# Design review: a minibinder against an Alteromonadales thioester dehydrase

Target sequence: MTENNNTVPEILSVRTENDKVTLELYVSEQLSYFSGHFPGAPILPGVVQLDWAVKYACEYLHMPTNVVHQVEVLKYQMVIKPDSKIELVLEQKSASKFTFALLSQSGTHASGRVIVKD

Starting binder, 92 residues: MANLLFLKKILKRYGIESVTFDIEKNDDPEENFYNILHQAVFLVLLFADNKEKYKKGIEKIKKDMKEEGFSDEQIELLEKEVKKDIEFMEKQ

A model of the two together, with the target as the first chain:
Amino acid sequence: MTENNNTVPEILSVRTENDKVTLELYVSEQLSYFSGHFPGAPILPGVVQLDWAVKYACEYLHMPTNVVHQVEVLKYQMVIKPDSKIELVLEQKSASKFTFALLSQSGTHASGRVIVKD
Amino acid sequence: MANLLFLKKILKRYGIESVTFDIEKNDDPEENFYNILHQAVFLVLLFADNKEKYKKGIEKIKKDMKEEGFSDEQIELLEKEVKKDIEFMEKQ
């Protein structure tokens, strides 16, 4: 339990609509993940994007576990820069499966389908 | 980098079998490069304990970059950054 405020985004809002949850996130330049990733071109690591998708799916959807079995169709289409406002759209597809998308006014930054362990 | 170890710990919780490498074509070629670079780092971290797997994945990324028209200089820069990360991981 050594997580600090420099490892998670600020949640600006949460909207729930049936099996779909939309979180509006602020990706602060203060996040520790930007250090050294990459010099002169700070971008949010893809690993962190996936981690946030799983974290918030477990918090806001009806997932039975946070232990991931498989990630399918994982795509990274546009970088996420410091001080970005990003929507995380989470959708329950079955008891152990959800999809996520990270979106902005510019389009889709990342998406994937996550299957957790039953 | 200190964050590499933290990112590796995140990935150890996941049973990721495939990662789709996706080159988004926009008006900023430099952004496209860094979008590829972070995916290469992801691949190295995911298969950190299996040199054959990440080397194979990196060769595929380089092939895809060549097909998408990235310069030899950009491909060399990616290799240099990946090698640096691999050497860091091997010393841990």

The site on this thioester dehydrase combines a helix bearing V47, L50, D51 and V54, a loop around F38, and an extended stretch from V68 to V79. The binder's first helix lies against target Y33, V47 and D51. Its first strand pairs with target L74, and its second helix reaches from target F38 to Y76 and V79.

All structures and binding outcomes here come from computation, with none measured. Each candidate is built from and compared with the reference, the best design so far, which is initially the starting binder.

## The two helices at the site

The Y14→E mutation in the binder's first helix sharply decreases predicted affinity. The tyrosine hydrogen-bonds to target D51 and rests against V54 and V68. Glutamate keeps these neighbors and adds a backbone hydrogen bond to V68, but it brings a negative charge close to D51. Trading a hydrogen bond for repulsion probably explains the loss.

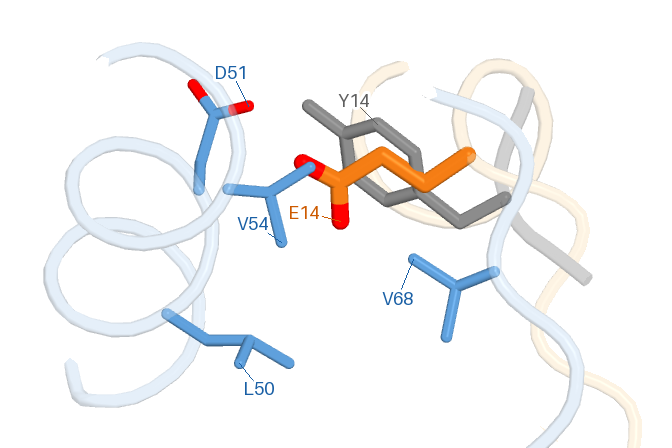
Y14→E near target L50, D51, V54 and V68, with the old binder laid onto the new pose, the old side chain gray, the new one orange and target residues blue. The close-ups each come from a single predicted structure, whose polar contacts are dashed; some don't hold up in repeat predictions, and the text doesn't count them.

With L7→A, on the same helix, the candidate ranks lower. Leucine spans target Y33, P45 and V47, whereas alanine reaches only V47. The methyl group seems too small to cover this largely nonpolar patch.

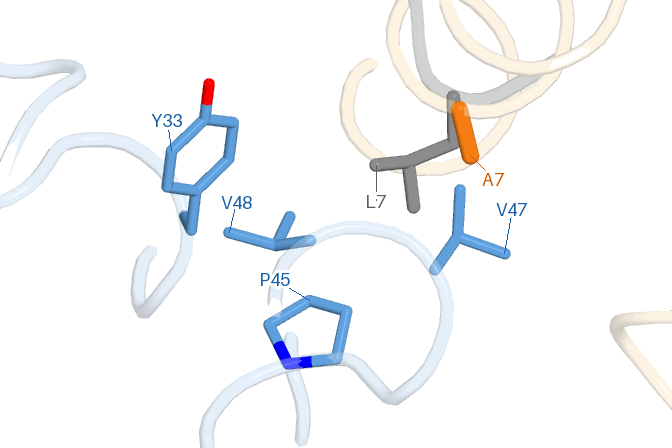
L7→A with target Y33, P45, V47 and V48.

Computed binding goes down with V41→Q in the second helix. Valine leans on the ring of target F38, and glutamine gives that up for a hydrogen bond to H37. Binder N35 also loses its hydrogen bonds to the backbone of target Y76 and Q77. The new polar contact apparently does not repay these losses.

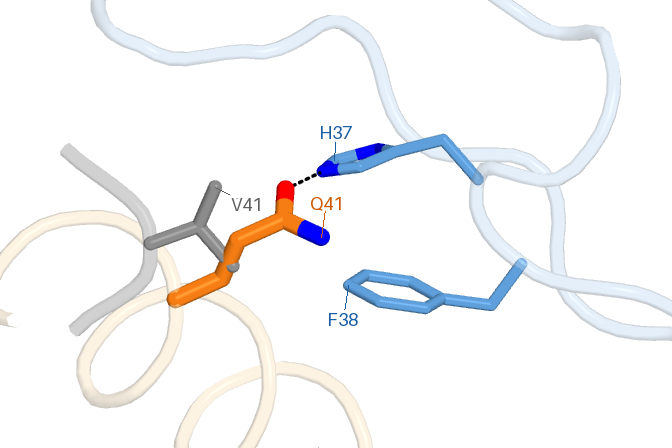
V41→Q beside target H37 and F38.

One residue along, F42→H is expected to reduce affinity greatly. The phenylalanine sits among target G46, V47, L50, L74 and Y76, a mostly hydrophobic pocket between helix and strand. With histidine, the complex cannot be modelled reliably, so no new contacts can be described. A polar ring is plausibly a poor match for this pocket.

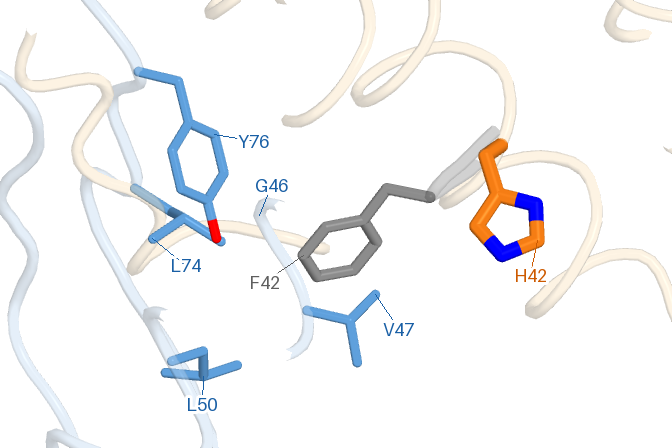
F42→H, laid onto the earlier design's pose, among target G46, V47, L50, L74 and Y76.

## The strand pairing and the face around target V47

T20→W, in the binder's first strand, ranks lower. Threonine contributes a backbone hydrogen bond to target L74. Tryptophan retains it, extends the pairing to V71 and V73, and lies against E72 and V73. Elsewhere, binder H38 loses its contact with target I43 and its hydrogen bond to G46. The local gains may come at the second helix's expense, though the contacts do not settle the cause.

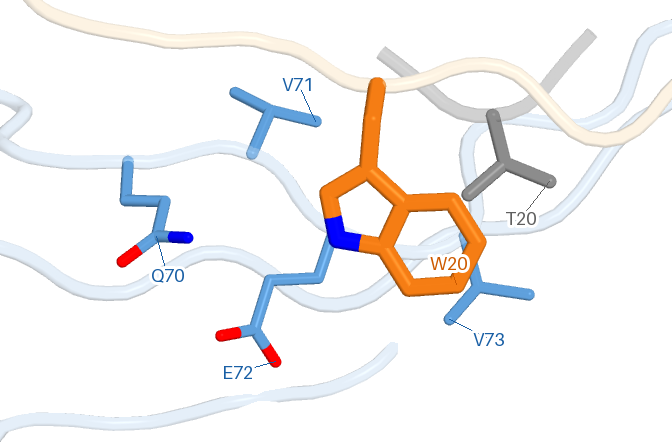
T20→W with target Q70, V71, E72 and V73, the old binder laid onto the new pose.

Predicted affinity decreases with L11→F in the first helix. Both side chains touch target V47, so the larger ring finds no additional partner. The strand gains backbone bonds to target V71 while the second helix loses contacts with F38, Y76 and V79. The extra bulk may alter how the binder sits.

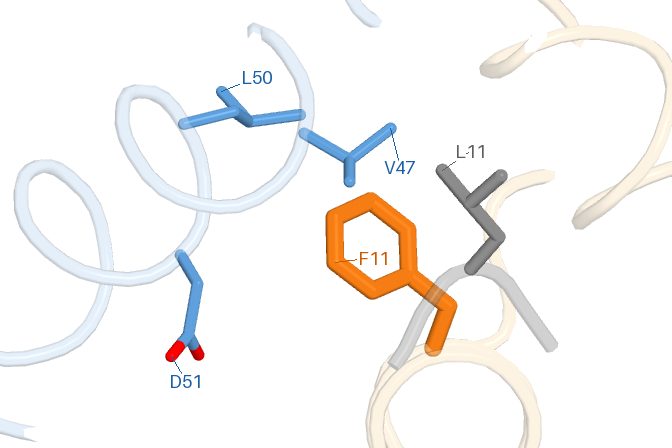
L11→F near target V47, L50 and D51.

The F42→N candidate ranks far lower. As with histidine, the prediction yields no dependable arrangement of the two proteins. A small amide would leave much of the space beside target V47, L50 and L74 empty and would put polar atoms in a greasy setting.

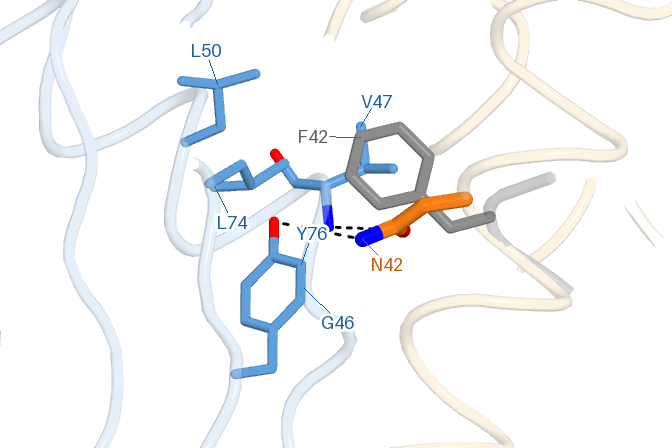
F42→N with target G46, V47, L50, L74 and Y76.

Combining E17→V, Q39→E and F42→Y sends computed binding steeply down. In the loop before the strand, valine contacts target Q70 and makes a backbone bond to V71, where glutamate had no lasting partner. At position 39, glutamate loses glutamine's contact and hydrogen bond with target Y76. Tyrosine at 42 keeps G46, V47 and Y76 but no longer reaches L50 or L74. This candidate alone cannot apportion the loss among the three mutations.

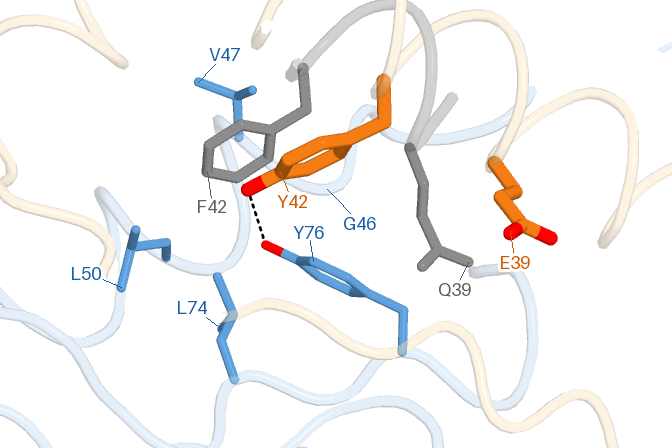
F42→Y and Q39→E with target G46, V47, L50, L74 and Y76.

## Along the target's K75 to V79 stretch

N35→D, in the second helix, is expected to reduce affinity. Asparagine hydrogen-bonds to the backbone of target Y76 and Q77 and touches V79. Aspartate stays against Y76 and Q77, but its hydrogen bond goes to the M78 backbone. An amide can both donate and accept hydrogen bonds, while a carboxylate only accepts, which may make it a poorer partner for this stretch.

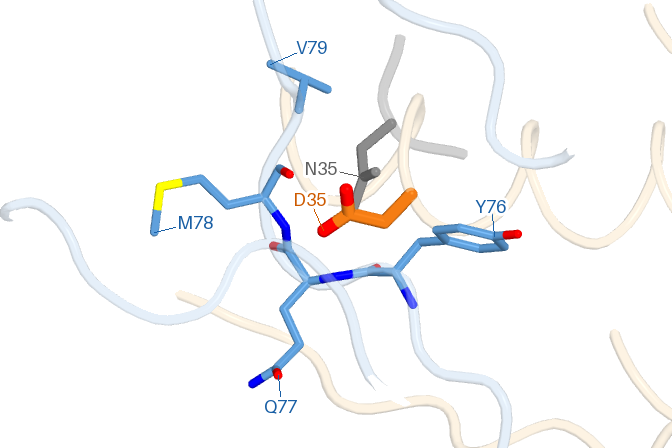
N35→D alongside target Y76, Q77, M78 and V79.

A turn earlier, E31→R ranks lower. Glutamate rests on target V79, whereas arginine lies along Q77 and M78 and forms no salt bridge. Binder N35 loses V79 too, and binder H38 loses F38 and I43. The long, positive side chain may unsettle this end of the helix.

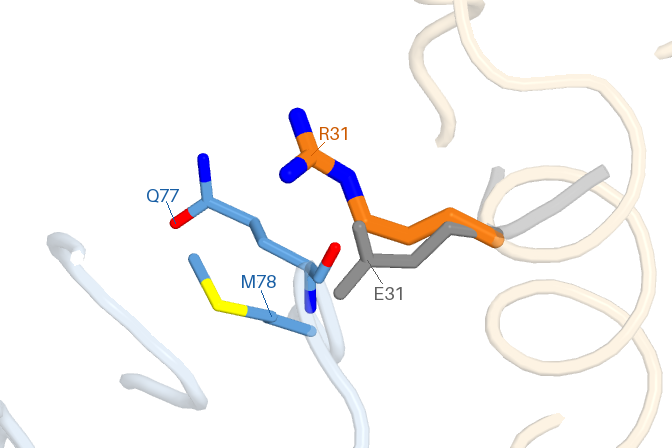
E31→R beside target Q77 and M78, with the old binder laid onto the new pose.

Predicted affinity decreases markedly with L7→V, S18→A and D22→E together. Valine, like alanine before it, keeps target V47 but loses Y33 and P45. The two strand positions, previously only in glancing contact, engage more closely: A18 meets target Q70 and pairs with V71, while E22 pairs with L74 and forms a salt bridge to K75. The shortened residue 7 is a reasonable suspect given L7→A, but its share is not isolated.

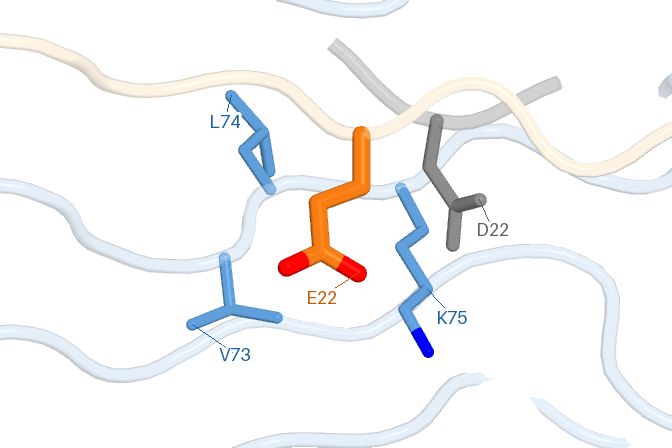
D22→E with target V73, L74 and K75, the old binder laid onto the new pose.

## The pocket and its surroundings

On its own, F42→Y also ranks far lower. Tyrosine hydrogen-bonds to target Y76 and the V47 backbone, but loses phenylalanine's contacts with L50 and L74. The binder shifts, and its T20 pairs with target Y76. The added hydroxyl appears to keep the ring from settling into the pocket. This mutation is enough for a large predicted loss, so it could account for the earlier combination that contained it.

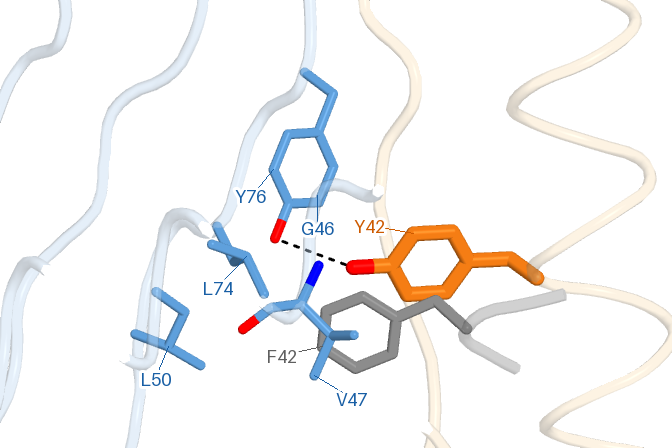
F42→Y among target G46, V47, L50, L74 and Y76.

I10→A leaves computed binding about unchanged. Isoleucine contacts target V47 and D51, while alanine only grazes D51, and the salt bridge from binder R13 to D51 disappears. Binder L7 gains target V48, and Y14 gains a bond to the D51 backbone. Either these compensate or position 10 contributes little. The reference stays as it is.

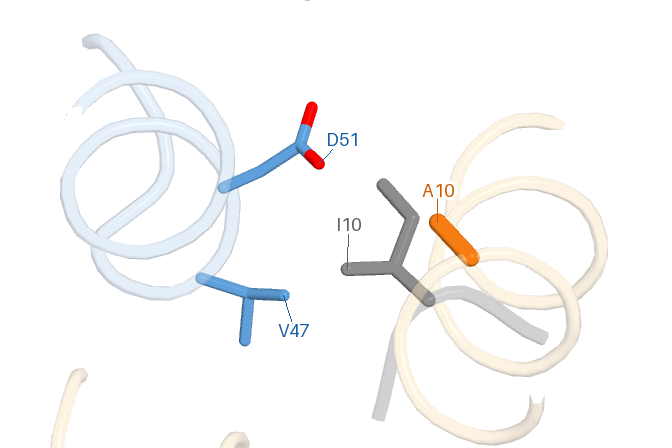
I10→A next to target V47 and D51.

The E31→N candidate ranks about level with the reference and is not carried forward. Asparagine replaces glutamate's contact with target V79 by a hydrogen bond to that residue's backbone, and it touches M78. The negative charge thus seems dispensable. Binder N35 and H38 lose the same contacts as with arginine, so those losses alone cannot explain why arginine ranks lower.

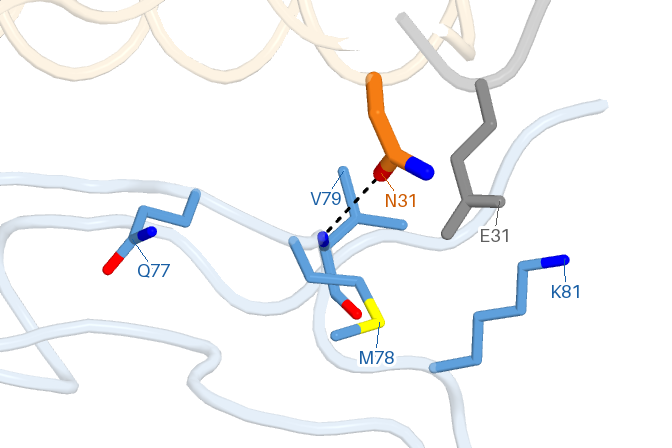
E31→N with target Q77, M78, V79 and K81.

With Q39→A in the second helix, predicted affinity increases. Glutamine lies against target Y76 and hydrogen-bonds to its backbone, whereas alanine just brushes it. Binder N35 also loses its bond to Y76. In exchange, binder S18 bonds to target H69 and Q70, and Y14 to the D51 backbone. A small, helix-favoring residue may let the neighboring strand settle against the target, although the contacts do not establish this. This candidate becomes the reference.

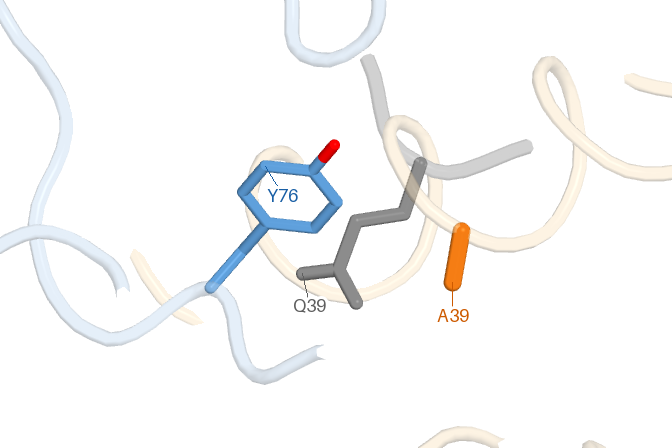
Q39→A beside target Y76.

## The strand and the target's F38 and G46 loops

L7→F, D22→Y and E24→H together are expected to reduce affinity substantially. Phenylalanine keeps leucine's contacts with target P45 and V47 and adds H37. In the current reference, binder D22 and E24 each form a salt bridge with target K75. Y22 retains the backbone pairing with L74 and still touches K75, H24 moves to Q77, and neither keeps its salt bridge. Losing that charge pairing is a plausible cause, but the larger residue 7 may contribute.

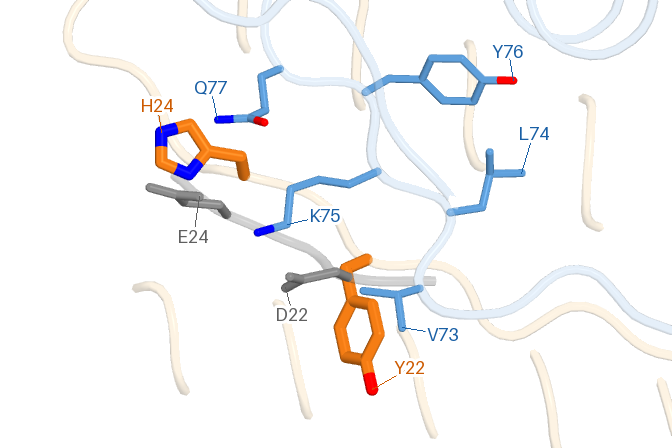
D22→Y and E24→H with target V73, L74, K75, Y76 and Q77.

Computed binding goes up with A2→E, H38→N and D85→Y. Position 2 has no persistent target contact before or after. At binder position 38, asparagine keeps histidine's contacts with target P45 and Y76 and its hydrogen bond to the G46 backbone, and adds a bond to the L44 backbone. A compact amide is well suited to such exposed peptide groups. In the fourth helix, tyrosine reaches target F38, where aspartate had no stable partner. Either gain could help, but no mutation is tested alone. All three pass into the new reference.

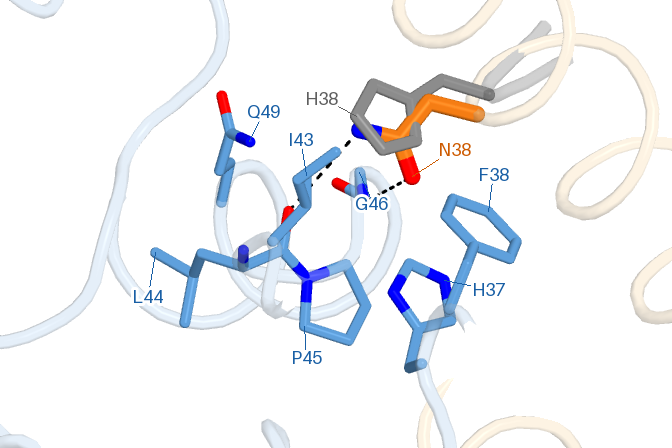
H38→N with target H37, F38, I43, L44, P45, G46 and Q49.

V19→Y, in the binder's strand, ranks far lower. Valine touches target V71 and L74, while tyrosine keeps only L74. The flanking binder residues S18 and T20 lose backbone bonds to target H69 and V73. The large ring probably disturbs the close approach that strand pairing needs.

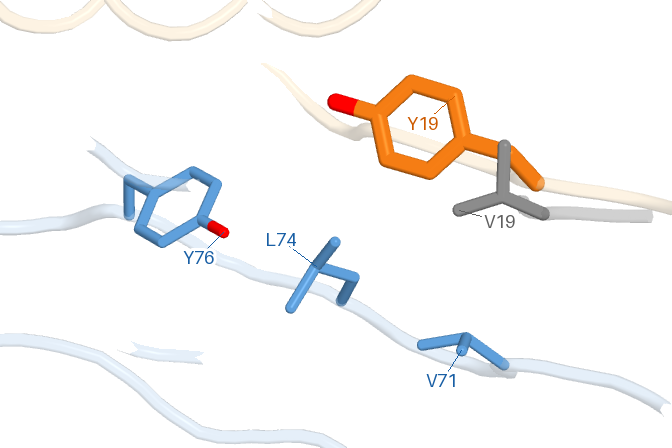
V19→Y near target V71, L74 and Y76.

Predicted affinity decreases sharply with L11→Y, V19→L and F21→L. Tyrosine loses leucine's contact with target V47. L19 keeps valine's partners, V71 and L74, and L21 keeps L74 while adding Y76. Binder D22 and E24 now pair with the Y76 backbone, while Y14 loses target N66 and V68, and E17 loses a bond to H69. This suggests that the strand slips, though no single mutation can be blamed.

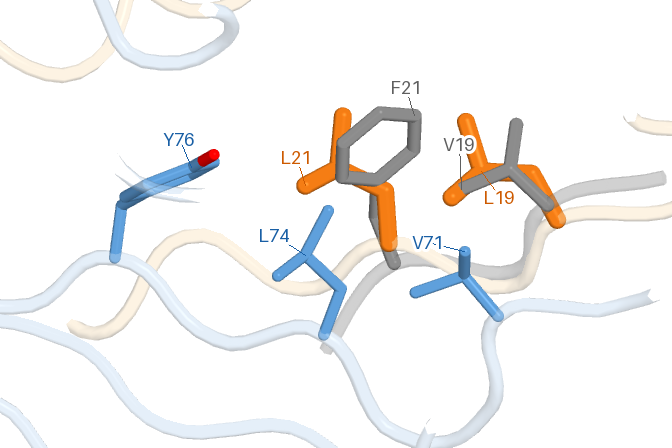
V19→L and F21→L with target V71, L74 and Y76.

## The resulting design

The best design carries Q39→A together with A2→E, H38→N and D85→Y. It ranks far higher than the starting binder, and its interface is predicted with confidence.

Final sequence: MENLLFLKKILKRYGIESVTFDIEKNDDPEENFYNILNAAVFLVLLFADNKEKYKKGIEKIKKDMKEEGFSDEQIELLEKEVKKYIEFMEKQ

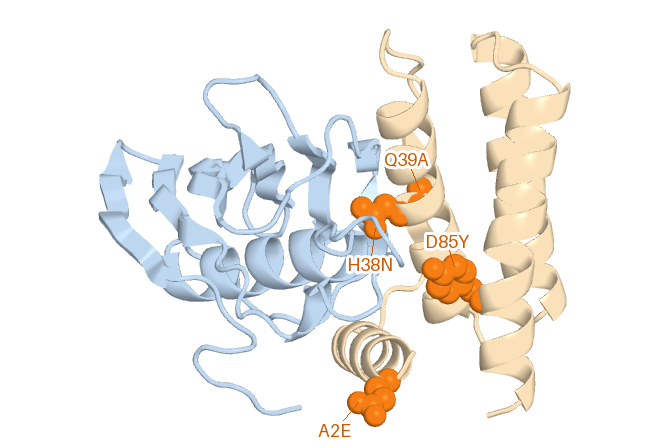
The whole final complex, with the target pale blue, the binder pale orange and side chains that differ from the start as orange spheres.

## What this target wants from a binder

The predictions favor a nonpolar aromatic ring at binder position 42, set among target G46, V47, L50 and L74. Histidine, asparagine and tyrosine all rank far below phenylalanine there. On the first helix, they favor leucine at 7 and 11, against target V47, and tyrosine at 14, where it can hydrogen-bond to D51 and cover V54 and V68. Position 10 tolerates alanine.

The binder's residues 17 to 22 pair with the target backbone from H69 to L74. Valine at 19 and threonine at 20 are preferred to the large aromatics tried. Acidic residues at 22 and 24 complement target K75, although the evidence for keeping them comes from a combined mutation.

On the second helix, the models favor asparagine at 35 for the backbone around target Q77 and M78, alanine at 39 beside Y76, and valine at 41 against F38. Asparagine at 38 and tyrosine at 85 fit the target's L44 to G46 backbone and F38 respectively, but are supported only as part of a group. Position 31 accepts glutamate or asparagine more readily than arginine.

The predictions argue against polar groups in the pocket, an acid facing target D51, a shortened side chain at 7 and added bulk at 11, 19 or 20. Extra hydrogen bonds alone are a poor guide, since several candidates gain them and still rank lower.